Student: The target is a bacterial GIY-YIG nuclease family protein: MSALTFGKRNRYRFMSGGTLEQWKPAGGGAIYAVTYKADAVSRPKNHTVVFFGETPDLSLQAESIRRELQKWWNENGGSNGDLFLHVHEMPGSSQFERISVQKQLISEYDPHGNN

The starting antibody Fv, numbered sequentially along each chain, is: VH: QVQLQESGPGLVKPSETLSLTCAVSGYSISSGFFLGWIRQPPGKGLEWIGSIDDDGDTDYNPSLKSRVTISVDTSKNQFSLKLSSVTAADTAVYYCAGYNGDNGPLGNWGQGTLVTVSS VL: QSVLTQPPSVSAAPGQKVTISCSGSSSLRILSAISWYQQLPGTAPKRLIYDDSKRPSGIPDRFSGSKSGTSATLGITGLQTGDEADYYCGTNPFLLRSVFGGGTKLEIK

In silico complex, binder last:
Amino acid sequence: MSALTFGKRNRYRFMSGGTLEQWKPAGGGAIYAVTYKADAVSRPKNHTVVFFGETPDLSLQAESIRRELQKWWNENGGSNGDLFLHVHEMPGSSQFERISVQKQLISEYDPHGNN
Amino acid sequence: QVQLQESGPGLVKPSETLSLTCAVSGYSISSGFFLGWIRQPPGKGLEWIGSIDDDGDTDYNPSLKSRVTISVDTSKNQFSLKLSSVTAADTAVYYCAGYNGDNGPLGNWGQGTLVTVSS
Amino acid sequence: QSVLTQPPSVSAAPGQKVTISCSGSSSLRILSAISWYQQLPGTAPKRLIYDDSKRPSGIPDRFSGSKSGTSATLGITGLQTGDEADYYCGTNPFLLRSVFGGGTKLEIK
């Protein structure tokens, strides 16, 4: 299982869920990162983040995440199979805790999908 | 118990700047506080103006962004709203609402203050 | 123009139940947590629900929230005449761009 680290001030480990289509969520609160590979040929391990999300229950939101992110990506010129999902689990977290992490990450990366 | 109170002039002339303060009592902002400014024209719905935290990071409603400045002064335990170039369309009740870690976002609201834009 | 759409009004009799919908269209904001607010006539809004479905302390369990897909729902059971108010859904103010729905007037008839 691969992992990415996001965050400059505080660093957070995100575990790979695979492509958006293949991803199988666990339950519980989480921050998730949606990425694509801008240069899959020359830099196949590099990910560019396009969205940070938070949820009190990732398994309950999985279908909405897939549908809405893929729809948004396609409307912005993307294709099916481009997107990857990565998860930072926060079991038992409060909404404030998740929003605080998300806010830091959005401010540091300015992802296009969080505009 | 956290309390929020808006203050400022109730009457503002067109083209001038609307300026309001939200005073926080019962909690030190420097301990962590998120605040939103929301307005409601008479008989209309709620409109989010913008938000700020105790570090001064802001986010604004795109329809108002060019005219809005929100700021924080932790030494005075206060937040401020400035809205420039006002017109009659800016007549509304203005609320501050926020969160100190206990209640979740927008869990505490001020009473609101009516600001009328009139010649 | 609101990205969160609510019906302009709903009505029901005392003792009945009602639901109020909140839907986002063409916006990733519906993926963010939803809150619900009650505004009694002449008063400031009061938060009823946060984090999609959680009740703050002091809010009775006849108020409930849920979210499925791009639609969130506020449920109110055992309606009382004191529930006559405007109800708003909204996103969190510290995310992408916080917004409120247009509001729903609940009439008790």
């Amino acid at each position: 299982m691969s992992a990415l680290t996001f965050g400059k001030r505080n660093r957070y480990r995100f575990m790979s869920g695979g492509t958006l289509e293949q991803w199988k969520p666990a339950g519980g609160g989480a921050i998730y990162a949606v990425t694509y590979k801008a240069d899959a040929v020359s830099r196949p391990k590099n990910h560019t983040v396009v969205f940070f999300g938070e949820t009190p229950d990732l398994s309950l939101q999985a279908e909405s995440i897939r549908r809405e992110l893929q729809k948004w990506w396609n409307e912005n010129g993307g294709s099916n199979g481009d997107l990857f999902l990565h998860v930072h689990e926060m079991p038992g977290s409060s909404q404030f805790e998740r929003i605080s992490v998300q806010k830091q990450l959005i401010s540091e990366y300015d992802p296009h999908g969080n505009n | 118990q956290v309390q929020l109170q808006e203050s400022g002039p109730g009457l503002v002339k067109p083209s001038e700047t609307l300026s309001l303060t939200c005073a926080v009592s019962g909690y030190s902002i420097s301990s962590g506080f998120f605040l939103g400014w929301i307005r409601q024209p008479p008989g209309k719905g709620l409109e989010w103006i913008g938000s700020i935290d105790d570090d001064g990071d802001t986010d604004y409603n795109p329809s108002l962004k060019s005219r809005v400045t929100i700021s924080v002064d932790t030494s005075k335990n206060q937040f401020s709203l400035k809205l420039s170039s006002v017109t009659a369309a800016d007549t509304a009740v203005y609320y501050c609402a926020g969160y100190n870690g206990d209640n979740g976002p927008l869990g505490n609201w001020g009473q609101g203050t009516l600001v009328t834009v009139s010649s | 123009q609101s990205v969160l759409t609510q019906p302009p009004s709903v009505s029901a009799a005392p003792g009945q139940k009602v639901t109020i919908s909140c839907s986002g269209s063409s916006s990733l904001r519906i993926l963010s947590a939803i809150s619900w607010y009650q505004q009694l006539p002449g008063t400031a809004p009061k938060r009823l629900i946060y984090d999609d479905s959680k009740r703050p302390s002091g809010i009775p369990d006849r108020f409930s929230g849920s979210k499925s897909g791009t639609s969130a729902t506020l449920g109110i059971t055992g309606l009382q005449t004191g529930d006559e108010a405007d109800y708003y859904c909204g996103t969190n103010p510290f995310l992408l761009r916080s917004v409120f729905g247009g509001g729903t007037k609940l009439e008790i008839k």

Tutor: All structures and binding outcomes here are computed, with no experiment behind them.

Student: Assess whether H:p.Gly101Lys + L:p.Phe94Gly damages predicted binding. Heavy-chain H:Gly101 has no steady contact, and light-chain L:Phe94 grazes the target's Ile99 and Lys103.

Tutor: It doesn't; predicted binding improves greatly, making this the working design. H:Lys101 lies against target Phe96, and the L:Gly94 backbone hydrogen-bonds to Gln102. L:Arg29 and L:Ala33 also gain hydrogen bonds. Shedding a bulky ring may let CDR-L3 settle closer, but either substitution could be responsible.

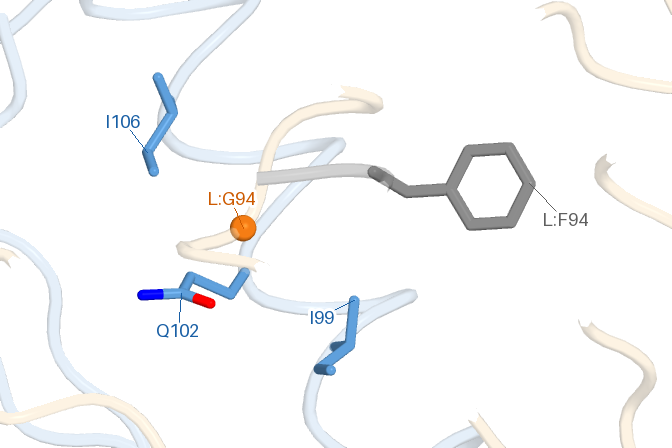
L:p.Phe94Gly near Ile99, Gln102 and Ile106, with the old side chain gray, the new orange and target residues blue. Here and below, any dashes link polar atoms that lie close in one sampled model; the text goes by what most predictions agree on, which may be fewer bonds.

Student: Before I order H:p.Pro105Phe, is it predicted to hurt? This CDR-H3 proline rests on target Gln95.

Tutor: Yes, predicted binding suffers. The phenylalanine reaches Ile99, but backbone hydrogen bonds from L:Asp51 to Gln95 and L:Gly94 to Gln102 disappear, probably outweighing that contact.

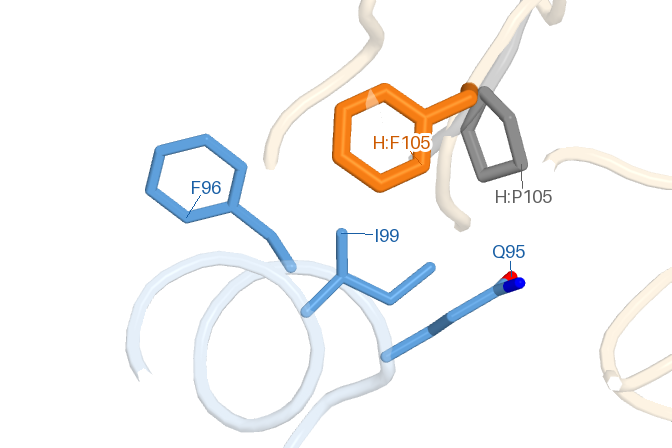
H:p.Pro105Phe with target Gln95, Phe96 and Ile99.

Student: Give a verdict on H:p.Tyr99Phe + L:p.Ile34Val: tighter, looser or the same? H:Tyr99 contacts target Phe96; L:Ile34 has no steady partner.

Tutor: Looser, by prediction. H:Phe99 keeps Phe96, but the binder shifts. Despite new contacts nearby, L:Leu28 leaves Phe51, Glu68 and Leu69. That lost packing may be the cost, though neither substitution is isolated.

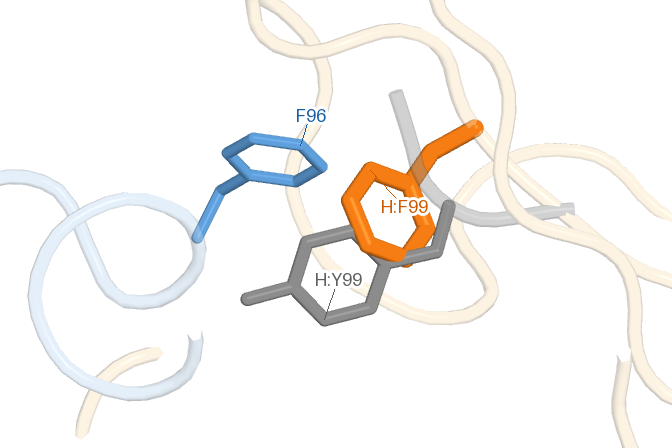
H:p.Tyr99Phe beside target Phe96, with the old binder overlaid on the new pose.

Student: Assess H:p.Asn100Leu + L:p.Leu28Lys + L:p.Arg29Met + L:p.Asp52Lys. H:Asn100 brushes target Phe96, and L:Asp52 brushes Pro56. L:Leu28 nestles against Phe51, Glu68, Leu69, Trp72 and Gly113, while L:Arg29 hydrogen-bonds to the Asn115 backbone.

Tutor: Predicted binding suffers badly, and no reliable pose emerges. Putting lysine's charge into a largely hydrophobic patch is a plausible cause, though the other substitutions may contribute.

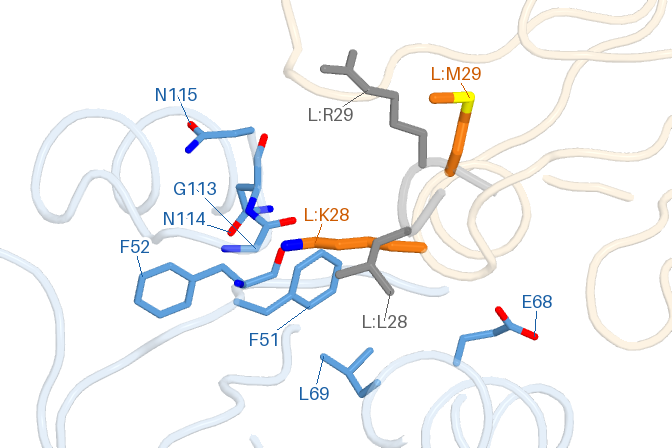
L:p.Leu28Lys and L:p.Arg29Met overlaid on the earlier pose, near target Phe51, Leu69 and Asn115.

Student: Would H:p.Phe34Tyr + L:p.Leu28Thr + L:p.Leu31Ile + L:p.Ala33Val hurt? H:Phe34 skims target Phe96, L:Leu28 fills that patch, L:Leu31 contacts Phe51, Ser64, Ile65 and Glu68, and the L:Ala33 backbone bonds to Glu54.

Tutor: Yes, the prediction is far worse, with no dependable placement. All three CDR-L1 replacements branch close to the backbone, which may spoil the loop's fit.

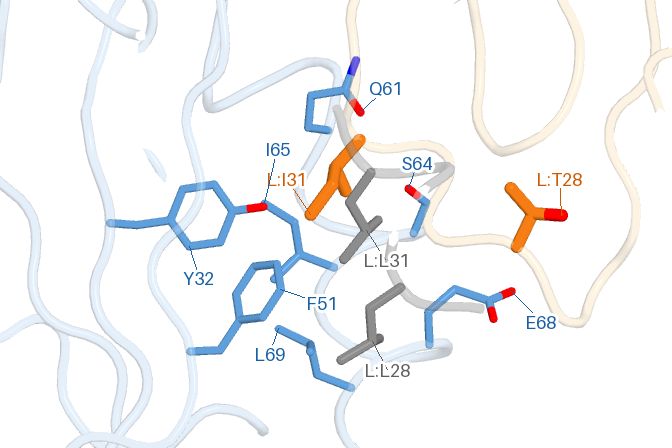
L:p.Leu31Ile and L:p.Leu28Thr near target Phe51, Ile65, Glu68 and Leu69.

Student: Your verdict on L:p.Asp51Tyr? This CDR-L2 aspartate salt-bridges target Arg98, touches Pro56 and bonds to Gln95 through its backbone, but sits near the like-charged Glu54.

Tutor: Much looser, as modelled, and the pose becomes uncertain. Tyrosine cannot form the salt bridge and needs more room, which apparently outweighs any relief from charge repulsion.

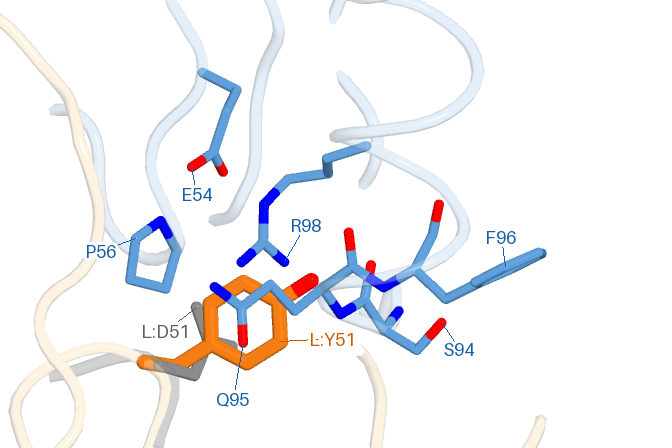
L:p.Asp51Tyr overlaid on the earlier pose, near target Glu54, Pro56, Gln95 and Arg98.

Student: Assess whether H:p.Asp55Glu + H:p.Asp59Tyr + H:p.Tyr99Phe + L:p.Arg29Tyr does damage. Neither CDR-H2 aspartate has a steady contact; H:Tyr99 meets target Phe96, and L:Arg29 bonds to Asn115.

Tutor: It doesn't; predicted binding improves, and this becomes the working design. H:Glu55 salt-bridges Arg9 and Lys103, H:Tyr59 grazes Lys103, and H:Phe99 contacts both Phe96 and Ile99. L:Tyr29 has no steady partner, and the H:Asp57 salt bridge and L:Gly94 hydrogen bond go. Glutamate's reach and the added packing may compensate, though credit can't be divided.

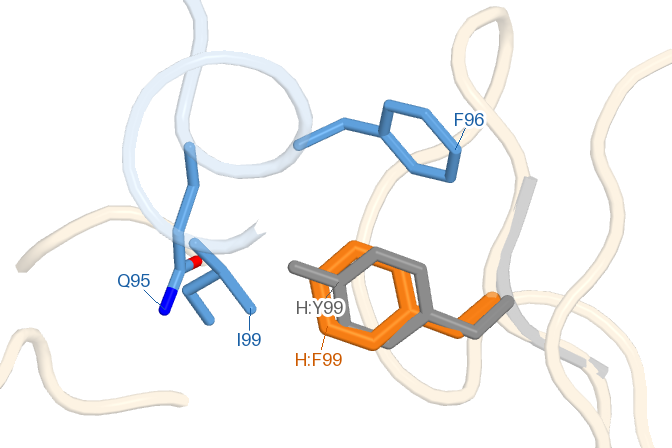
H:p.Tyr99Phe with target Gln95, Phe96 and Ile99.

Student: Before I order L:p.Asp52Glu, does it hurt? The aspartate only brushes target Pro56.

Tutor: Yes, predicted binding falls sharply. Glutamate grazes Pro56 and Gln61, and L:Ala33 loses its packing on Pro56. Such small contact changes don't explain so large a drop.

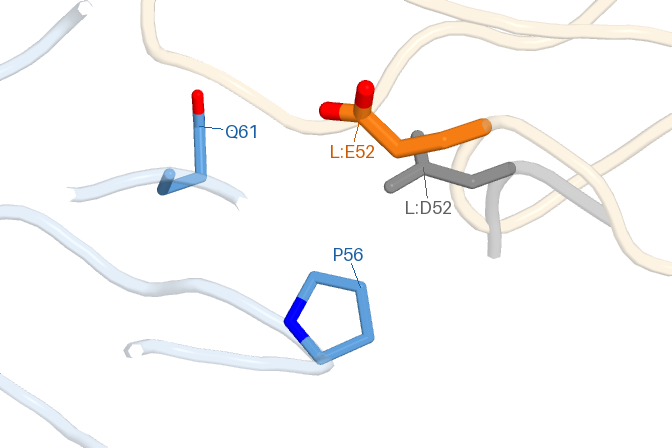
L:p.Asp52Glu with target Pro56 and Gln61.

Student: Tighter, looser or the same for H:p.Lys101Arg + L:p.Leu31Ser + L:p.Ala33Val + L:p.Asp51Asn? H:Lys101 contacts target Phe96; L:Leu31 contacts Ser64, Ile65 and Glu68; L:Ala33 meets Glu54 and Pro56; L:Asp51 meets Pro56 and Arg98.

Tutor: Far looser in the prediction, without a trustworthy pose. Serine gives up hydrophobic bulk, and asparagine lacks the charge for Arg98. Both are suspects, but neither is isolated.

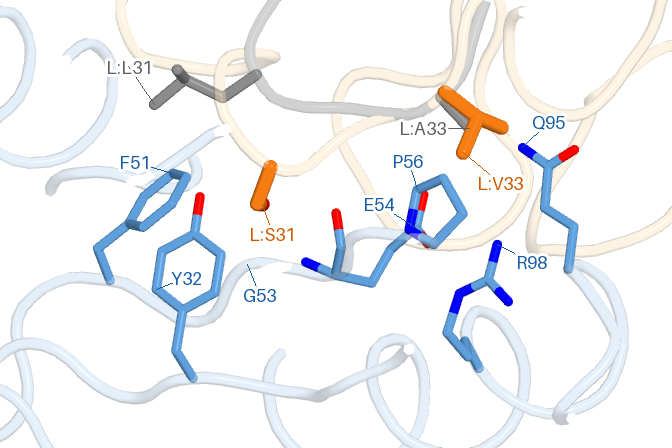
L:p.Leu31Ser and L:p.Ala33Val overlaid on the earlier pose, near target Phe51, Glu54 and Pro56.

Student: Assess H:p.Phe99Leu + L:p.Leu95Ile. H:Phe99 lies against target Phe96 and Ile99, and L:Leu95 against Ile106.

Tutor: Predicted binding suffers. H:Leu99 keeps only Phe96, and L:Ile95 moves to Ile99 while L:Leu96 picks up Ile106. An aromatic ring may cover this helix face better than leucine, though both substitutions alter the packing.

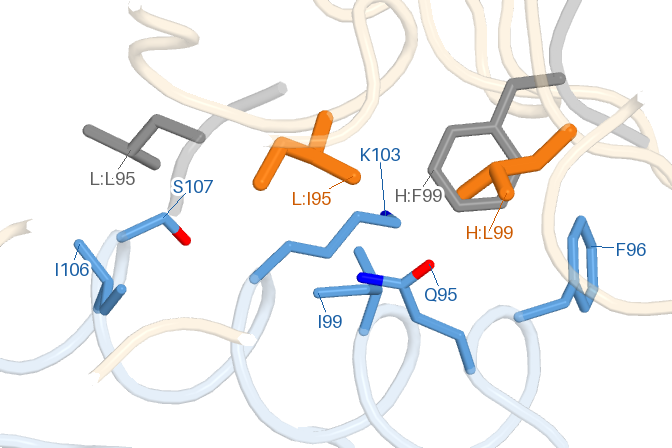
H:p.Phe99Leu and L:p.Leu95Ile near target Phe96, Ile99 and Ile106.

Student: Would H:p.Pro105Phe hurt on the present working design? The proline still rests on target Gln95.

Tutor: No, it is predicted to help, and it is carried forward. The H:Phe105 backbone hydrogen-bonds to Gln95 and L:Leu31 gains Leu69, although L:Ala33 loses Glu54 and Pro56. Replacing proline frees a backbone NH, but that was also true earlier, so the benefit seems to depend on the intervening substitutions.

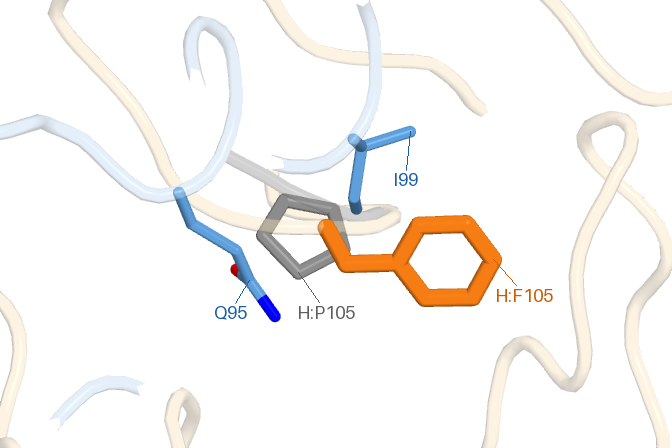
H:p.Pro105Phe with target Gln95 and Ile99.

Student: Give a verdict on H:p.Gly32Leu + H:p.Asp53Thr. H:Gly32 skims target Phe96, and H:Asp53 salt-bridges Lys103.

Tutor: Much looser, by prediction. H:Leu32 finds no steady partner, and H:Thr53 touches Lys103 without the charge. H:Asp54 takes up a salt bridge there, yet H:Tyr59 and L:Leu96 leave Lys103 and H:Phe34 leaves Phe96. The original pair may hold that packing in place.

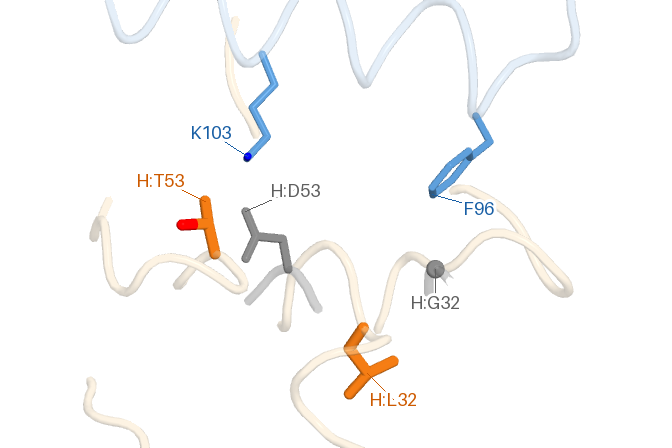
H:p.Asp53Thr and H:p.Gly32Leu with target Phe96 and Lys103.

Student: Assess whether H:p.Asn100Asp + L:p.Leu31Ile does damage. H:Asn100 grazes target Phe96; L:Leu31 contacts Phe51, Ser64, Ile65, Glu68 and Leu69.

Tutor: It does; predicted binding weakens. H:Asp100 still grazes Phe96, while L:Ile31 loses Ile65. Leucine's shape may fit better between strand and helix, though the added charge could also matter.

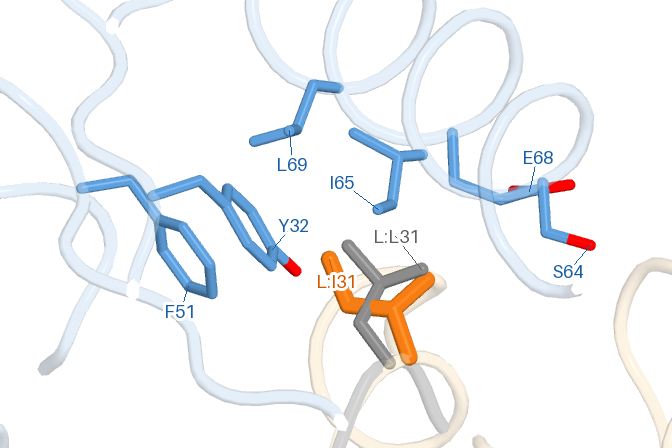
L:p.Leu31Ile near target Phe51, Ile65 and Leu69.

Student: Before I order L:p.Gly94Arg, does it hurt? The glycine lightly touches target Gln102 and Ile106.

Tutor: Yes, predicted binding suffers. Arginine hydrogen-bonds to the Asn114 backbone, but heavy-chain contacts reshuffle: among gains and losses, H:Phe34 and H:Tyr59 leave Lys103, and H:Phe99 leaves Ile99. Bulk here may disturb how the binder sits on that helix.

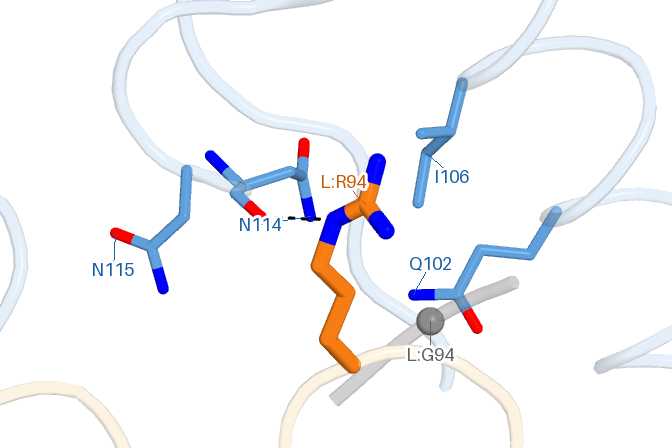
L:p.Gly94Arg with target Gln102, Ile106, Asn114 and Asn115.

Student: Your verdict on H:p.Asn100Thr? The asparagine just brushes target Phe96.

Tutor: About the same predicted binding, so the working design stays. Threonine makes the same glancing contact, suggesting that a similarly small, neutral side chain serves equally well.

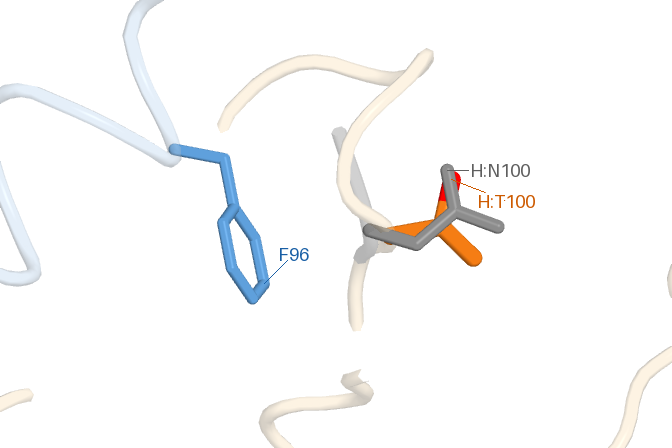
H:p.Asn100Thr beside target Phe96.

Student: Assess H:p.Gly104Tyr + L:p.Leu28Asp + L:p.Leu31Thr + L:p.Tyr50Leu. H:Gly104 and framework L:Tyr50 graze target Gln95, while both leucines cover the patch around Phe51 and Leu69.

Tutor: Predicted binding suffers greatly, and the pose shifts. H:Tyr104 still grazes Gln95, but none of the new light-chain residues holds a steady contact. Polar side chains probably cannot replace the leucines' hydrophobic packing.

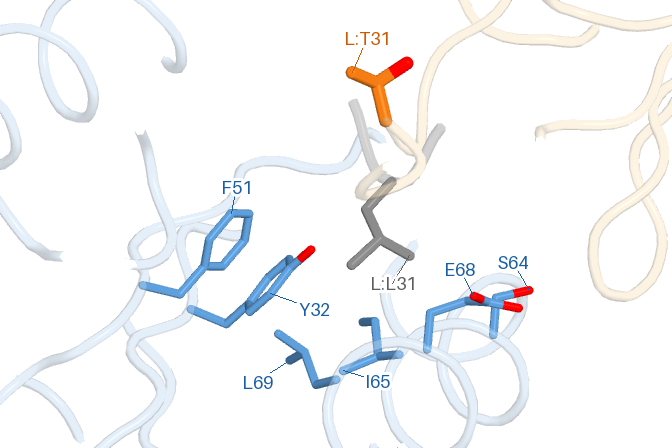
L:p.Leu31Thr near target Phe51, Ile65 and Leu69.

Student: Would H:p.Phe34Trp + L:p.Arg97Asn hurt? H:Phe34 contacts target Phe96 and Lys103, and L:Arg97 hydrogen-bonds to the Asn114 backbone.

Tutor: Yes, this mutant is predicted to bind less well. Tryptophan adds Ile99 and Ser100, but L:Asn97 has no steady contact and L:Leu96 leaves Lys103. The wider packing apparently fails to offset those losses.

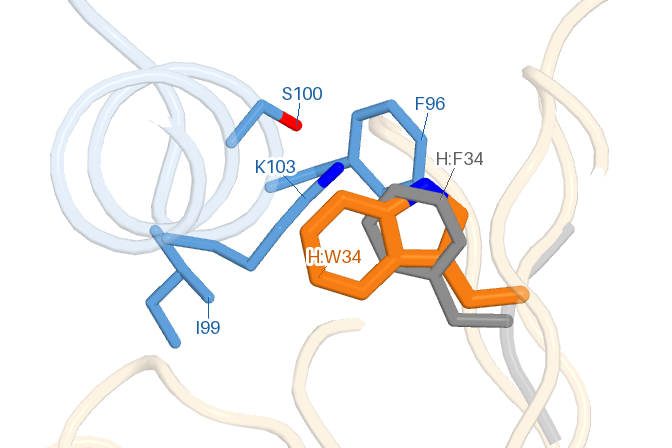
H:p.Phe34Trp with target Phe96, Ile99, Ser100 and Lys103.

Student: Which design comes out best?

Tutor: The one carrying H:p.Asp55Glu + H:p.Asp59Tyr + H:p.Tyr99Phe + H:p.Gly101Lys + H:p.Pro105Phe + L:p.Arg29Tyr + L:p.Phe94Gly. Its interface is confidently modelled, and its predicted binding is far better than the start's: VH: QVQLQESGPGLVKPSETLSLTCAVSGYSISSGFFLGWIRQPPGKGLEWIGSIDDEGDTYYNPSLKSRVTISVDTSKNQFSLKLSSVTAADTAVYYCAGFNKDNGFLGNWGQGTLVTVSS VL: QSVLTQPPSVSAAPGQKVTISCSGSSSLYILSAISWYQQLPGTAPKRLIYDDSKRPSGIPDRFSGSKSGTSATLGITGLQTGDEADYYCGTNPGLLRSVFGGGTKLEIK

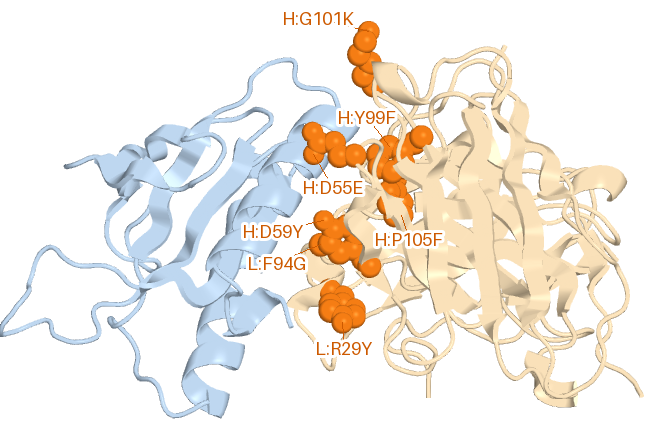
The final complex, with the target pale blue, the binder pale orange and side chains that differ from the start as orange spheres.

Student: What does this target want from a binder?

Tutor: The predictions favor leucines at L:28 and L:31, against the target's hydrophobic patch around Phe51 and Leu69. On the helix bearing Phe96, Ile99 and Lys103, they favor aromatic packing from H:Phe34, H:Phe99 and H:Tyr59, supported by H:Lys101 and L:Leu95. Acidic side chains meet the target's positive charges: L:Asp51 with Arg98, H:Asp53 with Lys103 and H:Glu55 with Arg9. Hydrogen bonds from H:Phe105 to Gln95 and L:Arg97 to Asn114 complete the fit.

They disfavor bulk at L:51, lengthening L:Asp52 and replacing L:Gly94 with arginine. Mutants that swap either CDR-L1 leucine for a polar or beta-branched residue also fare worse in the predictions, though always alongside other substitutions.